# Tuning an antibody against a DUF4783 protein

The target was a DUF4783 domain-containing protein from Bacteroidota, and the binder was an antibody Fv.

Target sequence: MHLIFSLMTAIALSIGVGEIPYAAIERGFETNNPSEIVKYGKEKILINVLGKEGAYSQSQAGLILKDFFTKNPGSKFDFYFKGKESSDGSFAIGNYASRGQEFRVTVHFKKLGSDYKIESLTIENS

Starting antibody: VH: EVKLLESGGGLVQPGGSQKLSCAASGFTFSRHVMSWVRQAPGKGLEWIGEIAFEEGFANYTPSLKDKFIISRDNAKNTLYLQMSKVRSEDTALYYCARNRPRPIEYWGQGTTLTVSS VL: DIVMTQAAFSNPVTLGTSASISCRSSKSLVKSNGTTYLYWYLQKPGQSPQLLIYQASNRASGVPDRFSSSGSGTDFTLRISRVEAEDVGVYYCAQMLETPFTFGGGTKLEIK

Here is the predicted structure of the unmutated complex.
Amino acid sequence: MHLIFSLMTAIALSIGVGEIPYAAIERGFETNNPSEIVKYGKEKILINVLGKEGAYSQSQAGLILKDFFTKNPGSKFDFYFKGKESSDGSFAIGNYASRGQEFRVTVHFKKLGSDYKIESLTIENS
Amino acid sequence: EVKLLESGGGLVQPGGSQKLSCAASGFTFSRHVMSWVRQAPGKGLEWIGEIAFEEGFANYTPSLKDKFIISRDNAKNTLYLQMSKVRSEDTALYYCARNRPRPIEYWGQGTTLTVSS
Amino acid sequence: DIVMTQAAFSNPVTLGTSASISCRSSKSLVKSNGTTYLYWYLQKPGQSPQLLIYQASNRASGVPDRFSSSGSGTDFTLRISRVEAEDVGVYYCAQMLETPFTFGGGTKLEIK
Repeated sequence: MHLIFSLMTAIALSIGVGEIPYAAIERGFETNNPSEIVKYGKEKILINVLGKEGAYSQSQAGLILKDFFTKNPGSKFDFYFKGKESSDGSFAIGNYASRGQEFRVTVHFKKLGSDYKIESLTIENS
Repeated sequence: EVKLLESGGGLVQPGGSQKLSCAASGFTFSRHVMSWVRQAPGKGLEWIGEIAFEEGFANYTPSLKDKFIISRDNAKNTLYLQMSKVRSEDTALYYCARNRPRPIEYWGQGTTLTVSS
Repeated sequence: DIVMTQAAFSNPVTLGTSASISCRSSKSLVKSNGTTYLYWYLQKPGQSPQLLIYQASNRASGVPDRFSSSGSGTDFTLRISRVEAEDVGVYYCAQMLETPFTFGGGTKLEIK
């Protein structure tokens, strides 16, 4: 218990203010956990999942991702391109694998104050 | 089939500029991260940088960042490498490469840049 | 930057015997998800590099099973069983965990 708590605390400190939460978002995809992803979003997130496009609240975006993971379960994801951080934001591109299918995931980050928030998330067939 | 064809090499004077091109076919160019890699005569491989398919973001080997600009024209399926202030150490075979589905799996034949002494 | 270190030459090998090529990284190439971002390339004389092994242990399409890779987070070995004449060339290890991506200096495999 104490060791696990200490590790979680150390991870949180290492992520720190001003860092993009790549590892947390990767874990969200790897565990098919929408809430682990959308909690890093702006109040409204621009979503495009296989052509289903719109601006959604975190909870609505979570439901869209839940539906995607239900139809496309998987455990492998990695960001293979990470854009350089800037005052305007950044973006990253990842690959999500589900039962022999691969999906390209593009995430744009906006810098808001000292934190980076997900502004948009796109999932399309590779 | 995936094809990558570099061009634009040749002889350049020290301090000069050159722009290399890479024509791509056999895949959806606008959806792929692309890379440049070079190999000086008798030397190993050196990654120059990569460019994303949207908005033209590029990452570079830090020592090359101020000399080289990677760009792309998705309408023409073409990747570019703009080089400035070249020196003899920039003499190399320059490869164009595609970064998916596996990192740097598809390579062109290369084009040779020779910087005269 | 992550430095990848290889010896420039292997000892020349007899056809049909095994060869090993070593590679060392200055930093662990294992990501928190357990994936190891180590890659092996072969450049045959006069040719472009070709991918042999991706993510430390997976053979690329068309690569014979006599090629295998093993190792820990910083020390890696490419093993070639039953070396054939077509295996001649320079073998590069590479890391693609973080940019700038970096290659080892290459190890030349020679046949006696």

The site lay mostly on the target's strands, where Tyr80, Phe81, Phe91 and Ile93 offered aromatic and hydrophobic surface among polar residues such as Asp78, Asn95, Glu102 and His108. Helical Glu26 and Glu30 added negative charge. Heavy-chain CDRs covered the strands, while CDR-L1 reached the helical glutamates.

H: and L: mark the antibody's heavy and light chains, each numbered sequentially, and unprefixed residues belong to the target. All structures and binding effects here were computed rather than measured, so they may be mistaken.

## 1. H:R100I

In the starting design, H:Arg100 of CDR-H3 lay against Tyr80 and Asn95. Replacing it with isoleucine lowered predicted affinity. The new side chain only grazed Tyr80, probably because it was too short to cover the same surface.

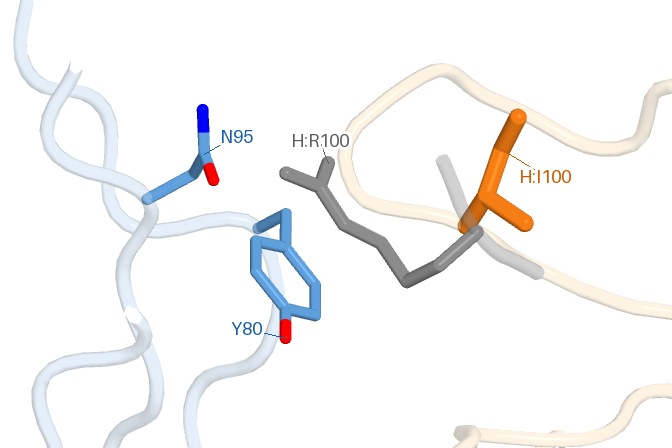
H:R100I beside Tyr80 and Asn95, with the old side chain in gray, the new one in orange and target residues in blue. These views use one predicted model apiece and draw its polar contacts as dashes; the text goes by what most predictions agree on, which may be fewer bonds.

## 2. H:P101H

Next along the loop, H:Pro101 just brushed Glu102. With histidine there, computed binding went up, and this variant became the best design so far.

H:His101 packed against Tyr80 and Asn95 and hydrogen-bonded to Asn95 and Glu102, while H:Arg100 gave up its Tyr80 contact. A flat ring with polar nitrogens seemed well suited to this mixed aromatic and polar patch.

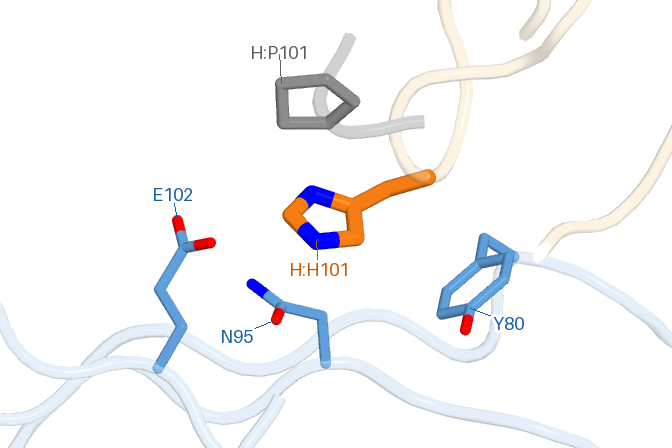
H:P101H near Tyr80, Asn95 and Glu102, with the old binder overlaid on the new pose.

## 3. L:Y37D

L:Tyr37 in CDR-L1 rested against Asp78 and hydrogen-bonded to it. The aspartate variant ranked worse than the best design so far. L:Asp37 held no lasting target contact, and the salt bridge from L:Lys31 to Glu26 disappeared too. Removing the ring and placing a negative charge near Asp78 were both plausible costs.

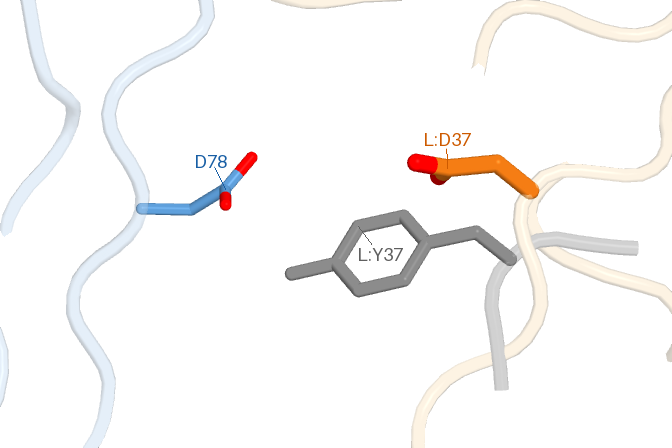
L:Y37D shown with Asp78.

## 4. L:K31Y

In the same loop, L:Lys31 formed salt bridges with Glu26 and Asp78. Tyrosine in its place made predicted binding far weaker. It packed against Glu26 and hydrogen-bonded to it, but a neutral ring apparently could not replace a positive charge shared between acidic residues.

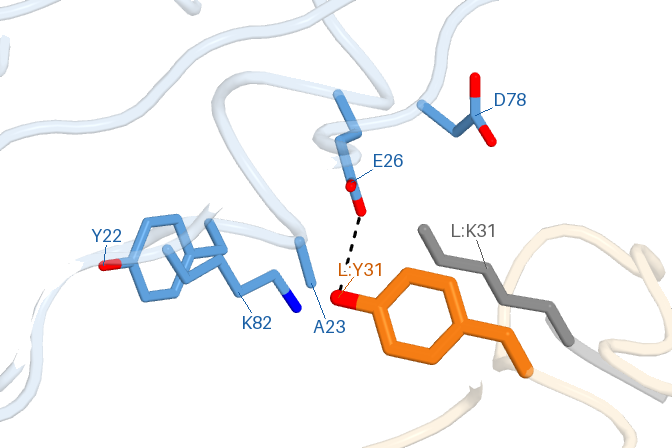
L:K31Y among Tyr22, Ala23, Glu26, Asp78 and Lys82.

## 5. H:N59G

H:Asn59 in CDR-H2 hydrogen-bonded to the backbone of Lys82. Computed binding went down when it became glycine. With no side chain, the position lost steady contact with the target, and glycine may also have loosened the loop.

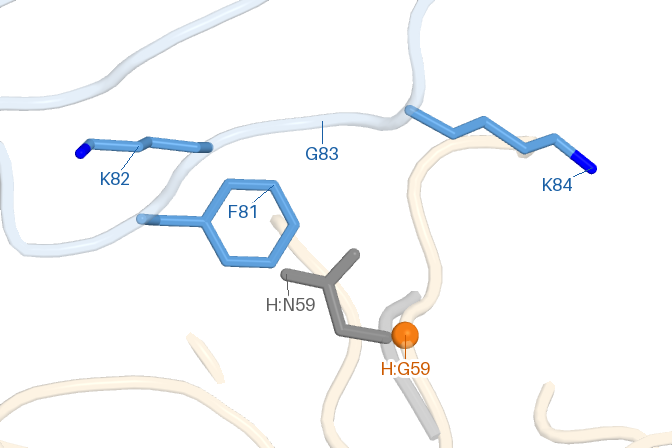
H:N59G beside Phe81, Lys82, Gly83 and Lys84.

## 6. H:A58P

Neighboring H:Ala58 made only glancing contact with Phe81. The proline variant was a poorer predicted binder.

H:Pro58 had no stable target contact, and the losses spread: H:Glu54 let go of Phe91 and His108, and H:Arg31 lost its hydrogen bond to the Asn125 backbone. Proline's constrained backbone may have shifted how the loops sat on the target.

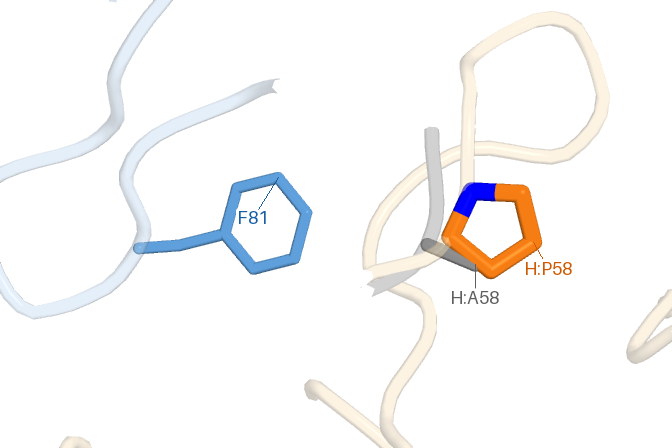
H:A58P shown with Phe81.

## 7. H:E54I

Also in CDR-H2, H:Glu54 lay against Phe91 and hydrogen-bonded to His108. Predicted affinity rose with isoleucine, making this the best design so far, with H:P101H retained.

H:Ile54 packed against both Phe91 and Ile93, a hydrophobic surface that probably suited it better than a carboxylate. Next door, H:Glu55 took over the His108 hydrogen bond and also met Phe91, while H:Phe57 reached Gly83. These gains apparently outweighed a lost hydrogen bond between the H:Arg31 backbone and Arg104.

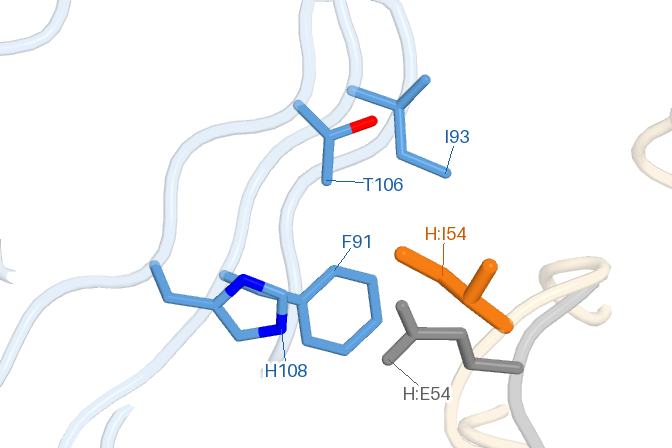
H:E54I among Phe91, Ile93, Thr106 and His108.

## 8. L:K31N

L:Lys31, still bridging Glu26 and Asp78, was now changed to asparagine. This variant ranked worse.

Only a hydrogen bond to Glu26 remained at that position. Elsewhere, H:Phe57 slipped off Gly83 and Lys84, and L:Asn33 lost its hydrogen bond to Glu30. Both neutral replacements had bonded to Glu26 yet fallen short, suggesting that lysine's charge mattered.

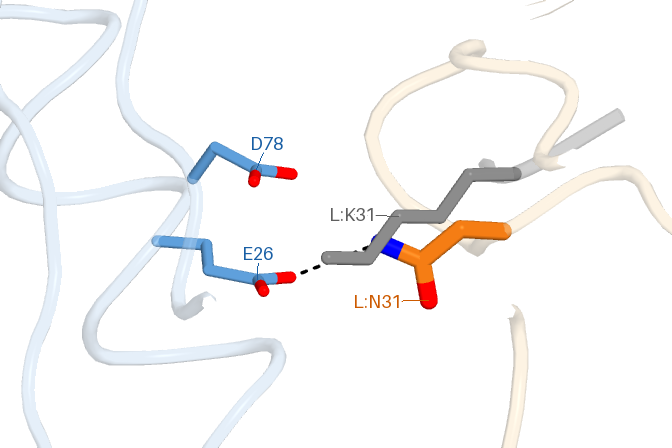
L:K31N beside Glu26 and Asp78.

## 9. L:Y37F

This mutation removed the hydroxyl from L:Tyr37, which both packed against Asp78 and hydrogen-bonded to it. Predicted binding was about the same, and tyrosine stayed. Phenylalanine kept the packing without the hydrogen bond, so the ring appeared to matter more than the hydroxyl.

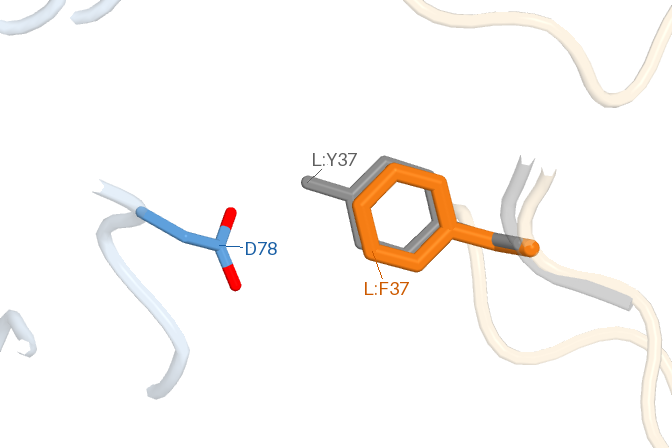
L:Y37F shown with Asp78.

## 10. H:H101Q

H:His101 was sitting against Tyr80 and Asn95, with a hydrogen bond to the latter. Predicted affinity fell when glutamine replaced it.

Glutamine touched the same residues but missed the hydrogen bond. In CDR-H2, H:Ile54 lost Ile93, and H:Glu55 lost Phe91 and His108. The more rigid histidine may have positioned its polar atoms better and helped seat the heavy chain.

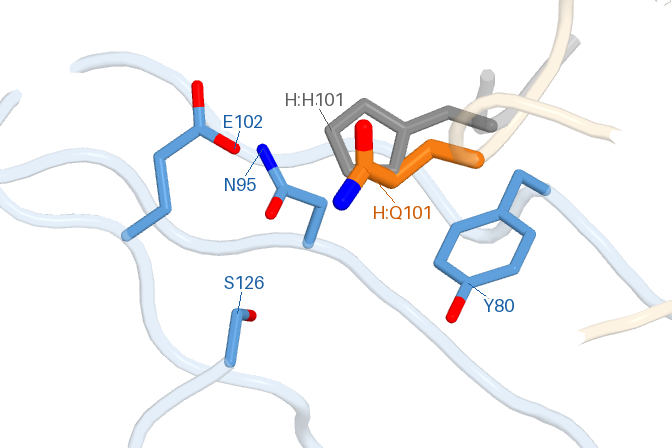
H:H101Q among Tyr80, Asn95, Glu102 and Ser126.

## 11. H:P103D

H:Pro103 in CDR-H3 had no steady contact with the target. Aspartate there gave a better predicted binder, and it joined H:P101H and H:E54I in the best design so far.

The contacts did not explain the gain: H:Asp103 also stayed clear of the target, and L:Asn33 lost its hydrogen bond to Glu30. An effect on loop shape was possible but unproven.

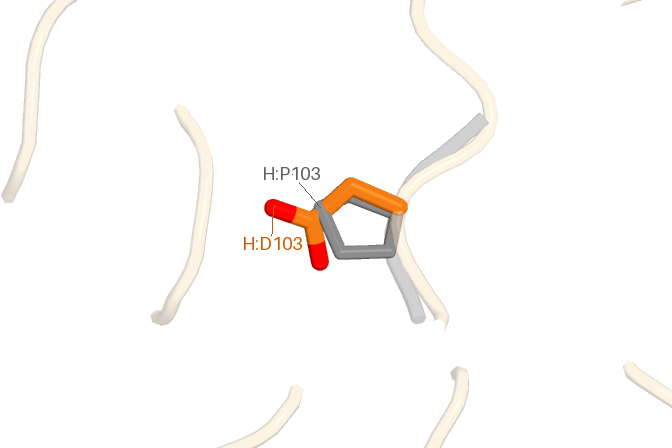
H:P103D, with no target residue close enough to be drawn.

## 12. H:A52S

H:Ala52 in CDR-H2 nestled against Phe81 and Phe91. Swapping it for serine weakened predicted binding. Serine touched the same rings, so the contacts alone did not account for the drop. Its hydroxyl may have been costly to bury on this nonpolar surface.

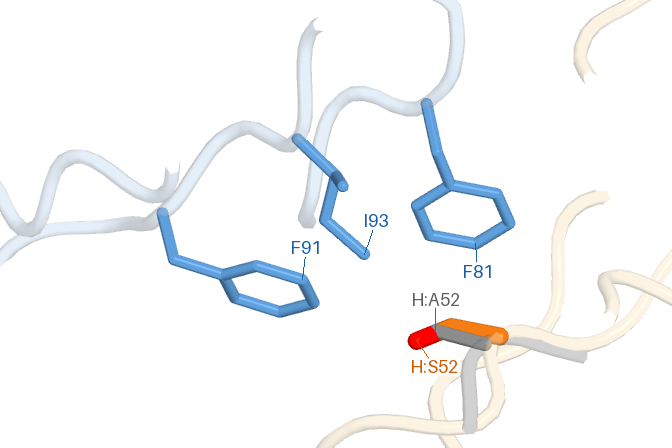
H:A52S beside Phe81, Phe91 and Ile93.

## 13. L:Y37K

L:Tyr37, hydrogen-bonded to Asp78, was next replaced with lysine. The variant ranked far worse.

L:Lys37 formed a salt bridge with Asp78, and L:Asn33 regained Glu30. However, H:Arg102 lost both its own salt bridge to Asp78 and its hydrogen bond to the Phe79 backbone. With L:Lys31 also nearby, the added positive charge probably competed for an aspartate that already had partners. As with L:Y37D, the ring was gone too.

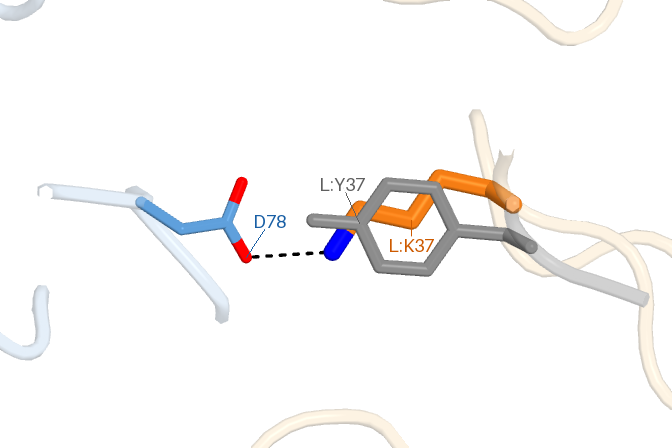
L:Y37K shown with Asp78.

## 14. H:R102L

H:Arg102 in CDR-H3 formed a salt bridge with Asp78, hydrogen-bonded to the Phe79 backbone and lay against Tyr80. With leucine, computed binding went down sharply.

Of those contacts, only the Tyr80 packing survived. L:Asn33 regained Glu30 and L:Tyr37 packed against Asp78, while H:Phe57 lost Gly83. Together with L:Y37K, this suggested that arginine's polar contacts were central to the interface.

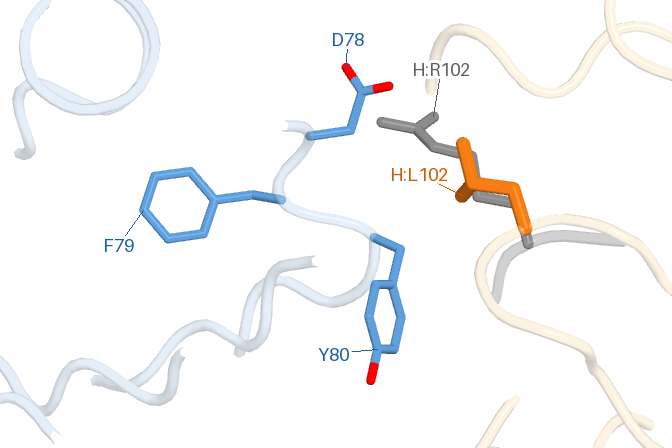
H:R102L beside Asp78, Phe79 and Tyr80.

## The final design

The best design overall was variant 11, carrying H:P101H/H:E54I/H:P103D. It ranked far better than the starting antibody, and its interface was predicted with confidence.

Final antibody: VH: EVKLLESGGGLVQPGGSQKLSCAASGFTFSRHVMSWVRQAPGKGLEWIGEIAFIEGFANYTPSLKDKFIISRDNAKNTLYLQMSKVRSEDTALYYCARNRHRDIEYWGQGTTLTVSS VL: DIVMTQAAFSNPVTLGTSASISCRSSKSLVKSNGTTYLYWYLQKPGQSPQLLIYQASNRASGVPDRFSSSGSGTDFTLRISRVEAEDVGVYYCAQMLETPFTFGGGTKLEIK

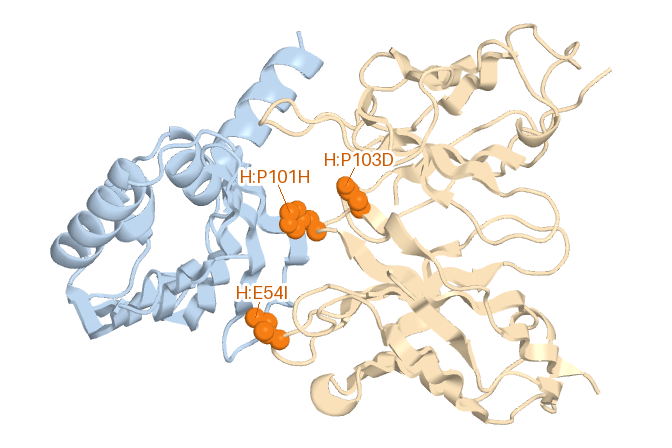
The whole final complex, with the target in pale blue, the binder in pale orange and side chains that differ from the start as orange spheres.

## What this target wants

Around Asp78 and Glu26, the predictions favored well-placed positive charges: arginine at H:102 and lysine at L:31. Beside them, L:37 did best with an aromatic ring, either tyrosine or phenylalanine.

Over Phe81, Phe91 and Ile93, they favored nonpolar side chains, with a small alanine at H:52 and isoleucine at H:54. H:Val33, H:Phe53 and H:Phe57 also packed on the strands, though they were never varied.

The polar surroundings were best served by histidine at H:101 against Tyr80 and Asn95, arginine at H:100, which ended up paired with Glu102, and asparagine at H:59 for the Lys82 backbone. Aspartate at H:103 was favored without a clear reason.

The predictions argued against neutral replacements for L:Lys31 or H:Arg102, either charge at L:37, a hydroxyl at H:52 and proline at H:58. Even a new salt bridge could accompany weaker predicted binding when it displaced an existing partner.